# Shaping a minibinder for a bacterial PTS IIB component

Our target is a Gat-family IIB component of the bacterial phosphotransferase system, or PTS, which couples sugar uptake to phosphorylation. The site we are looking at combines loops rich in small and polar residues with a helical surface that carries several hydrophobic side chains.

Here is the target: MKRIVVSCGAGIATSTVAIQKLKTAFEKRGVLNQISFTQCTVAELPTKAQGHDLVVTTAQTSYKMDIPVISGLPFITGIGVDKVVDDIVAKLGL

And here is our starting binder, 87 residues long: SFESKEEREFARLFREFLEGLEEGDPSSEEAIDNAMLRVYELKERGKVNLLRRVIRRLLPKLSPFEIDELIDEMAVNAEYVRRKRNQ

Predicted complex (target, then binder):
């Protein structure tokens, strides 16, 4: 099971949109059943990212992370989604 | 077509922003950052309706809610860009 934390800076609804698009893209690639999601704010990242495999965030942060951090903005705009999802799949070894 | 010079200028920056998101490489960082800073500037000047008009035209599949979420996230990211450039 791979664990992704999804965060945003403006409000919880933005990360919910990103998660929905991630689920759709992972289902299309047949890997959704190997992935779990946690939502948090950017301020919660140092705590909530513990034990996770990857961060997707729509808001940039200066926090140092031991795991990969990927921009979530493509999920909000709808532009560049496939490229970002392919990168995530590769980084998670799926 | 856009009605004002200011709208046309933001539209140019926003198109470059979208191209940068699609390319996804380091050479796109400046275009992405510039658009975020302009969103912050226009929002501070009370020009949210200008932002909405341009984004609605260029991303017609987004709902009004999604447009406002994008504006807010870009403005939040602009604060990080400002700190980065001040170093």
């Amino acid at each position: 099971m791979k664990r992704i934390v999804v965060s945003c800076g403006a409000g919880i609804a933005t990360s919910t949109v990103a998660i929905q698009k991630l689920k759709t893209a992972f289902e299309k690639r047949g890997v959704l059943n190997q992935i779990s999601f946690t939502q948090c704010t950017v301020a919660e990242l140092p705590t909530k990212a513990q034990g996770h495999d990857l961060v997707v965030t729509t808001a940039q942060t200066s926090y140092k992370m031991d795991i990969p951090v990927i921009s979530g903005l493509p999920f909000i705009t709808g532009i560049g989604v496939d490229k970002v999802v392919d990168d995530i799949v590769a980084k998670l070894g799926l | 077509s856009f009605e004002s010079k200011e709208e046309r200028e933001f539209a140019r920056l926003f198109r470059e922003f979208l191209e940068g998101l699609e390319e996804g490489d380091p050479s796109s960082e400046e275009a992405i950052d510039n658009a975020m800073l302009r969103v912050y500037e226009l929002k501070e000047r009370g020009k949210v309706n200008l932002l909405r008009r341009v984004i609605r035209r260029l991303l017609p599949k987004l709902s009004p809610f999604e447009i406002d979420e994008l504006i807010d996230e870009m403005a939040v990211n602009a604060e990080y860009v400002r700190r980065k450039r001040n170093q």

Every structure and outcome here comes from computation, and no affinity has been measured.

At the start, binder helix 4 lies along target residues C8 to A10, T14, T58 to S62, I76 and T77. Binder helix 1 meets target L73, T77 and K83, while binder L59 reaches from a loop to target T77 and I79. A script picks the mutations. Each mutant is made from the best design so far, which I call the incumbent, and compared with it.

## Helix 4 and the binder's loops

We begin with Y80F, a change predicted not to alter the binder's affinity appreciably. Either ring, projecting from helix 4, rests against target Q60, T61 and S62, so the tyrosine hydroxyl seems dispensable in this setting. We keep the starting design.

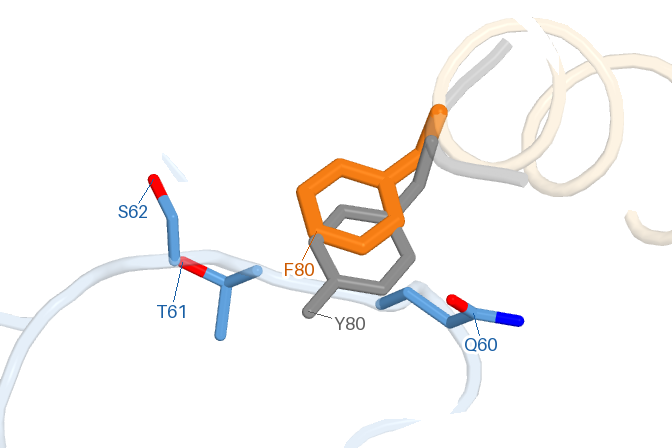
Binder Y80F beside target Q60, T61 and S62, with the old side chain in gray, the new one in orange and target residues in blue. Each close-up shows one of several predicted models, with close polar atoms joined by dashes; some don't hold up in repeat predictions, and the text doesn't count them.

If the binder undergoes S4A, its complex is expected to form about as readily. Neither serine nor alanine at this loop position keeps in touch with the target, so there is presumably little to gain or lose. The incumbent stands.

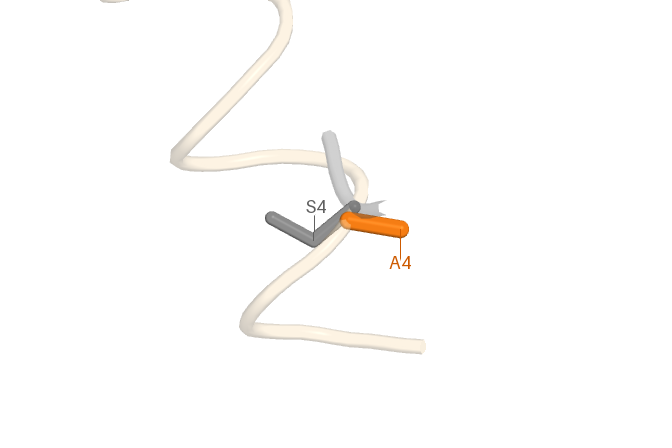
Binder S4A, with no target residue near enough to draw.

As for L62M, the binder ends up with about the same predicted binding. This loop leucine only grazes target I76 and T77, and the more flexible methionine grazes just I76. Binder L21 picks up a contact with target P74, without evident benefit, and we keep L62.

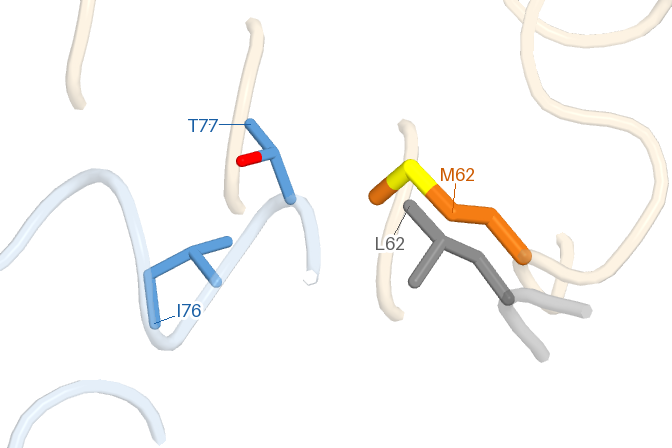
Binder L62M near target I76 and T77.

Back in helix 4, V76L leaves the computed affinity essentially unchanged. Valine sits against target G9, and the longer leucine reaches A10 as well. Touching more of the target is apparently not enough in itself, and valine stays.

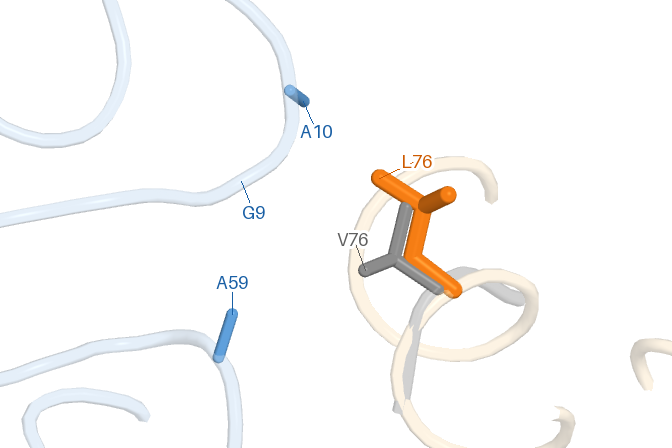
Binder V76L with target G9, A10 and A59.

## Around target T14

If the binder undergoes E73D, the complex is predicted to form far less readily. Consider what this helix 4 glutamate does. It nestles against target C8, G9, A10, T14 and T58, hydrogen bonding to T58 and to the backbone of G9 and A10. Backbone NH groups and hydroxyls are natural partners for a carboxylate.

Aspartate keeps the charge but is one carbon shorter, so it may fail to reach them. That is only an inference, because this mutant yields no reliable bound structure to inspect. We keep glutamate.

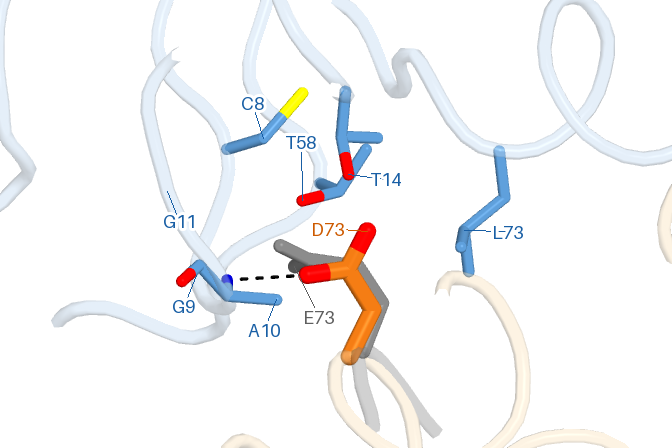
Binder E73D with target C8 to G11, T14, T58 and L73.

As for E69I, one helical turn away, the modelled binder ends up binding better. Glutamate here hydrogen bonds to target T14, whereas isoleucine lies against T14 and I76. Threonine offers a methyl group as well as a hydroxyl, so this patch plausibly gains more from nonpolar cover than from a hydrogen bond that competes with water. The E69I mutant becomes the incumbent.

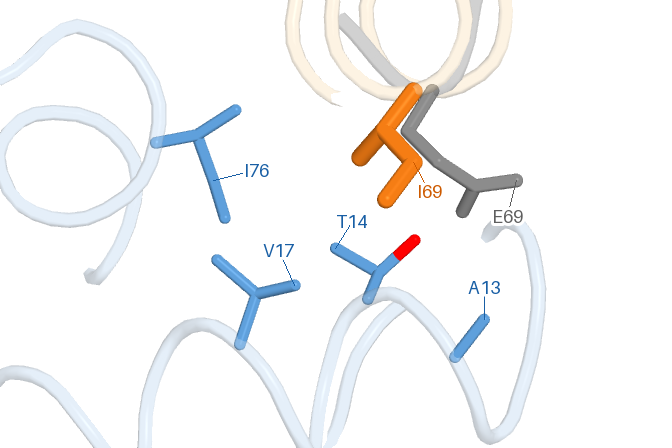
Binder E69I among target A13, T14, V17 and I76.

## Helix 1 and the target from T77 to K83

Within helix 1, the L18Q change has no clear effect on predicted affinity. Leucine leans on target T77, while glutamine leans on I79. Meanwhile, binder F17 and L21 gain contact with target T77, and L21 with I79 too, so the neighbours may be compensating. We stay with leucine.

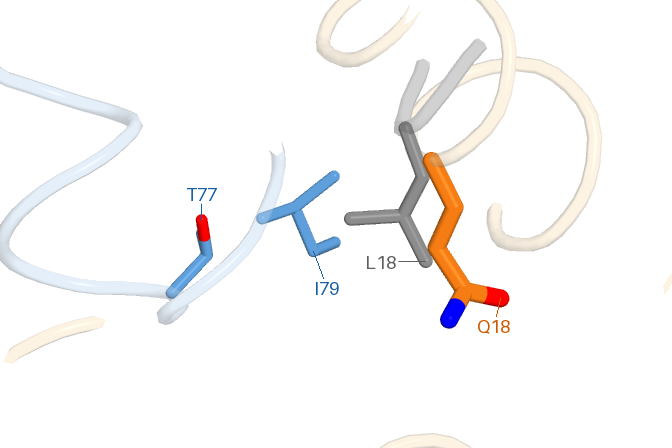
Binder L18Q beside target T77 and I79.

With E23K, we expect the complex to form as readily as before. This helix 1 position loses its backbone hydrogen bond to target K83, and the lysine finds no lasting contact. Even a charge reversal seems to be tolerated here, but the incumbent is unchanged.

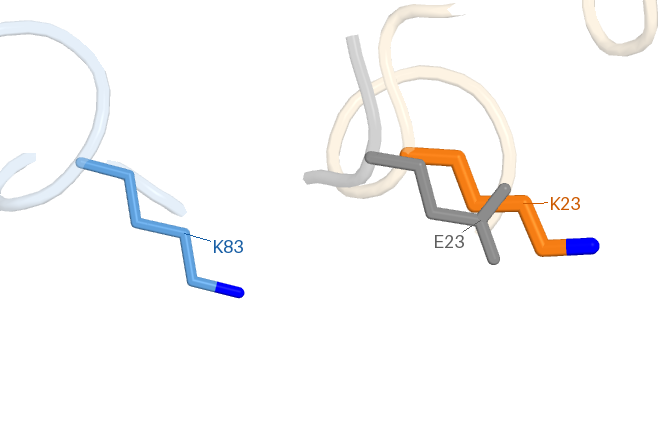
Binder E23K and target K83.

As for E23Q, the binder is computed to bind about as well as the incumbent. The neutral glutamine only brushes target K83, without the backbone hydrogen bond. Negative, positive and neutral side chains thus fare alike, suggesting that neither the charge nor that bond matters much. We set this mutant aside.

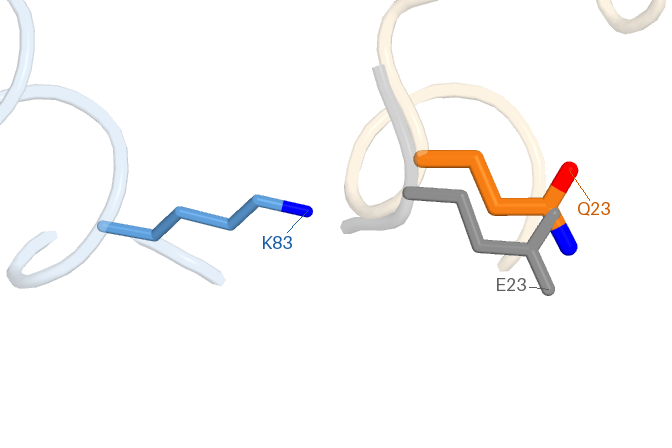
Binder E23Q and target K83.

## The middle of helix 4

The E73L change sharply decreases the binder's predicted affinity. In the incumbent, glutamate hydrogen bonds to target T14 and T58 and to the backbone of G9 and A10. Leucine still touches target A10, T14 and T58, and adds the target's L73 and I76, but its side chain can make none of those bonds.

Elsewhere, binder L21 gains target T77, but binder E66 loses a salt bridge to target K21, and binder I69 and V76 let go of target I76 and A10, respectively. Covering polar groups without satisfying them is a likely cost, and the mutation is dropped.

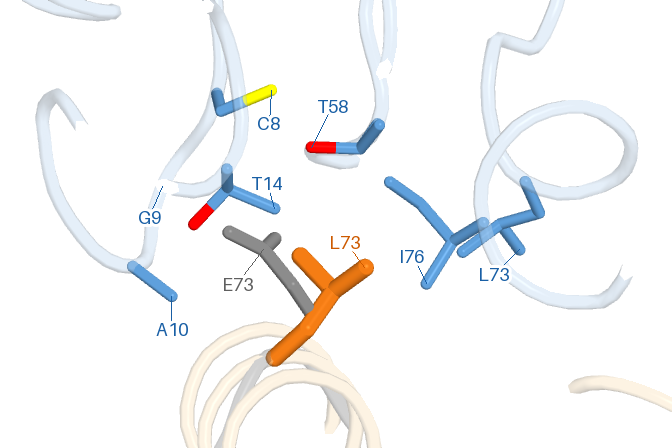
Binder E73L with target C8 to A10, T14, T58, L73 and I76.

If the binder undergoes A78G, its complex is predicted to form more readily. You may find that surprising, since glycine usually destabilizes a helix and neither residue makes lasting contact with the target. Over in helix 2, binder M36 now settles against target L73. Perhaps the helices shift a little, but the contacts do not really explain the gain. A78G joins E69I in the incumbent.

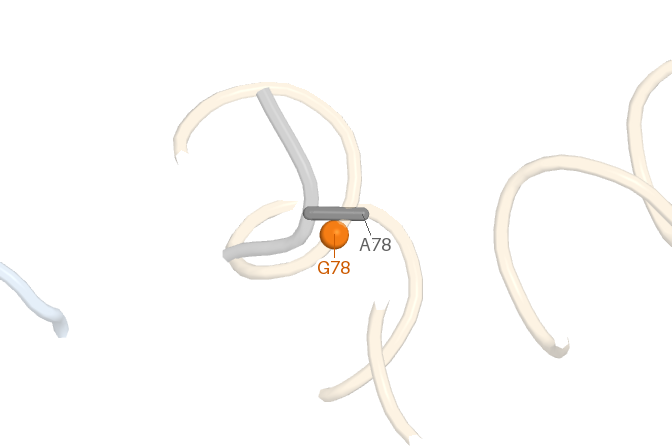
Binder A78G, with no target residue within drawing range.

## Around target L73, Q60 and T14

As for L21M in helix 1, predicted binding ends up about where it was. Methionine lies against target L73 and T77 just as leucine does, so either hydrophobic side chain appears to serve. Leucine remains.

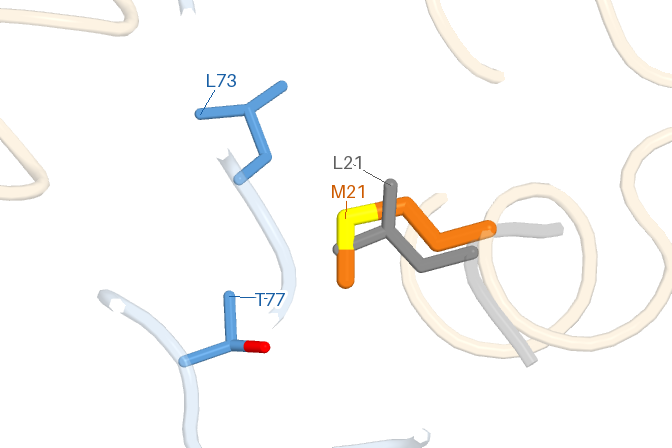
Binder L21M against target L73 and T77.

Within helix 2, the M36Q change increases the computed affinity. Methionine presses on target L73, while glutamine only skims L73 and Q60. Elsewhere, binder L18 gains packing against target I79, and binder N77 against target Q60. An amide may suit this partly polar edge, or may let other residues seat better. We carry M36Q forward.

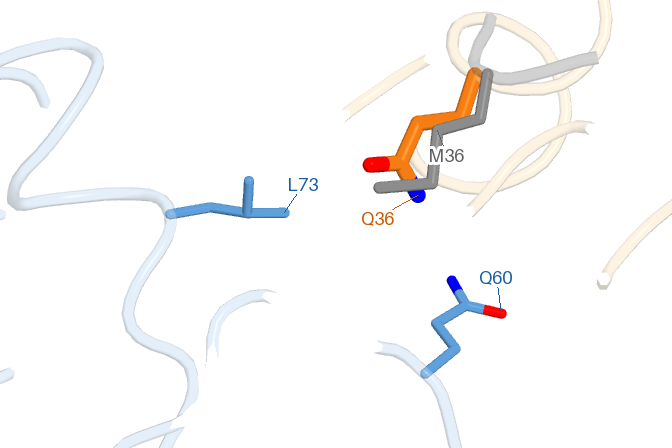
Binder M36Q near target Q60 and L73.

If helix 4 takes I69L, the modelled complex forms about as readily. Isoleucine here touches target T14, and leucine touches both T14 and V17. Binder Q36 gains a hydrogen bond to target Q60 and binder E73 gains packing against target T58, while binder F17 and L21 lose target T77. These shifts may offset one another, and we retain isoleucine.

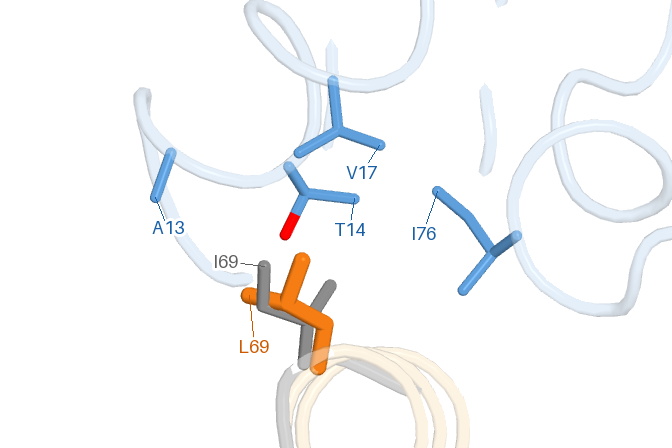
Binder I69L among target A13, T14, V17 and I76.

As for Q36Y, the binder is predicted to end up binding worse. The ring lies against target Q60 and L73, which glutamine hardly reaches, and binder Y80 gains a hydrogen bond to the backbone of target S62. Binder F17 and L21 lose target T77, but they also do so with I69L, so that is an incomplete explanation. Since glutamine outranks both methionine and tyrosine, I infer that this spot prefers a light polar touch to close packing. Q36 stays.

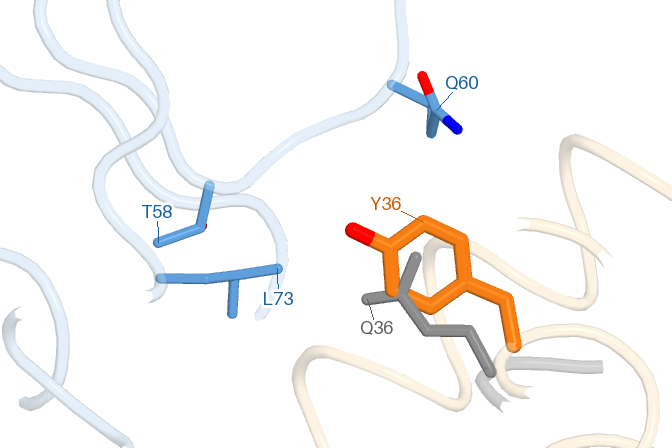
Binder Q36Y with target T58, Q60 and L73.

## The target's loops and the rim of the site

Now E73L returns, in a binder that also carries A78G and M36Q, and it again greatly lowers the predicted affinity. Leucine touches target T58, L73 and I76, but glutamate's hydrogen bonds and its packing against target C8 to A10 and T14 are gone. Binder V76 also loses target A10. The need for glutamate apparently persists in this background, and we keep it.

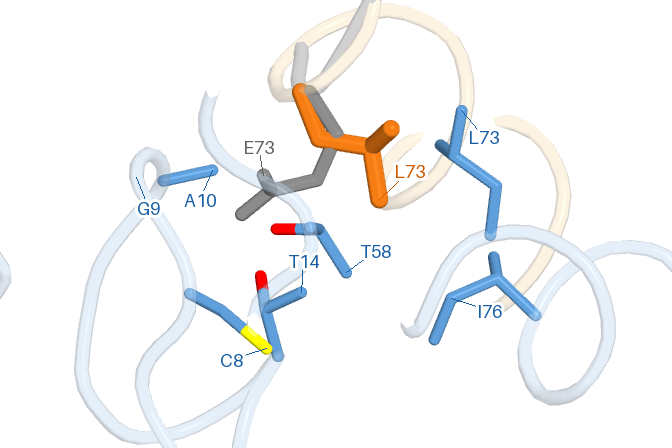
Binder E73L beside target C8 to A10, T14, T58, L73 and I76.

If the binder undergoes E23K+V81Q, its complex is expected to form more readily. This time K23 preserves the backbone hydrogen bond to target K83. In helix 4, V81 scarcely reaches target Q60, whereas glutamine hydrogen bonds to it, and binder Y80 gains a bond to the backbone of target S62.

Pairing two amides is an attractive explanation, especially as E23K alone makes little difference in an earlier incumbent. But V81Q is never tested alone, so the credit goes to the pair, and both enter the incumbent.

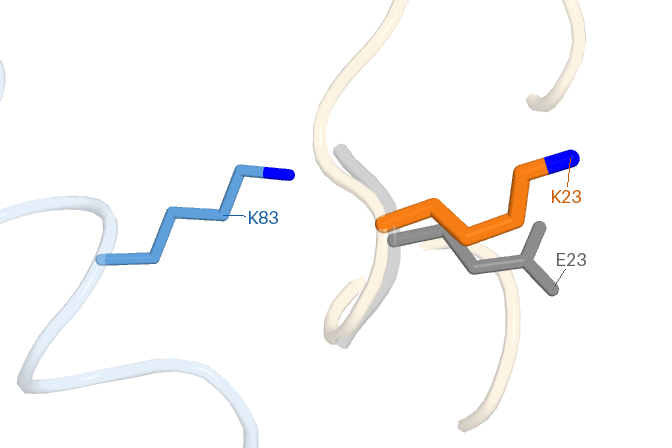
Binder E23K, from E23K+V81Q, with target K83.

As for E22K+L59Y, the modelled binder ends up binding far worse. In helix 1, E22 lightly touches target I79, G80 and K83, while lysine rests against I79. In the loop, tyrosine keeps leucine's contacts with target T77 and I79 and adds a hydrogen bond to the T77 backbone.

Binder L21 and I69 gain target I79 and I76, respectively, but binder F17 and L21 come off target L73, and binder L18 comes off target T77. The larger ring or the reversed charge may displace helix 1, and we cannot separate their effects. Neither is kept.

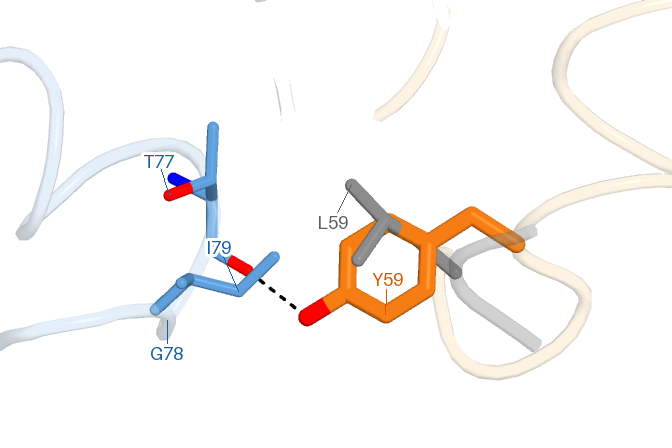
Binder L59Y, from E22K+L59Y, with target T77, G78 and I79.

## The interface as a whole

The best design of the series carries E23K+M36Q+E69I+A78G+V81Q. It is predicted to bind far better than the start, and its interface is modelled with confidence.

Here is its sequence: SFESKEEREFARLFREFLEGLEKGDPSSEEAIDNAQLRVYELKERGKVNLLRRVIRRLLPKLSPFEIDILIDEMAVNGEYQRRKRNQ

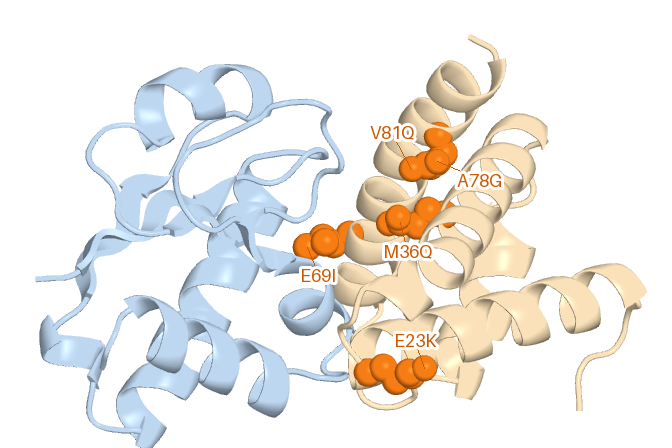
The whole final complex, with the target in pale blue, the binder in pale orange and side chains that differ from the start as orange spheres.

So what does this target want? Above all, the predictions favor glutamate at binder position 73, bonding to target T14, T58 and the backbone of G9 and A10. Beside it, they favor isoleucine or leucine at binder position 69, against target T14.

Binder F17, L18, L21, L59 and L70 give hydrophobic cover to the target's surface from L73 to I79, with glutamine tolerated at 18 and methionine at 21. Valine or leucine serves at binder position 76, and either aromatic ring tested serves at 80.

Around target Q60, the favored design is polar, with binder D33, Q36, N77 and Q81, and elsewhere binder E66 pairs with target K21. Of these, D33, E66 and N77 are never varied, so their case rests on contacts alone. Glycine is favored at binder position 78 for unclear reasons, while position 23 accepts either charge.

The predictions argue against shortening binder E73 or making it hydrophobic, against tyrosine at 36, and against combining E22K+L59Y. They favor side chains whose reach and polarity match the patch they face, even over ones that touch more of it.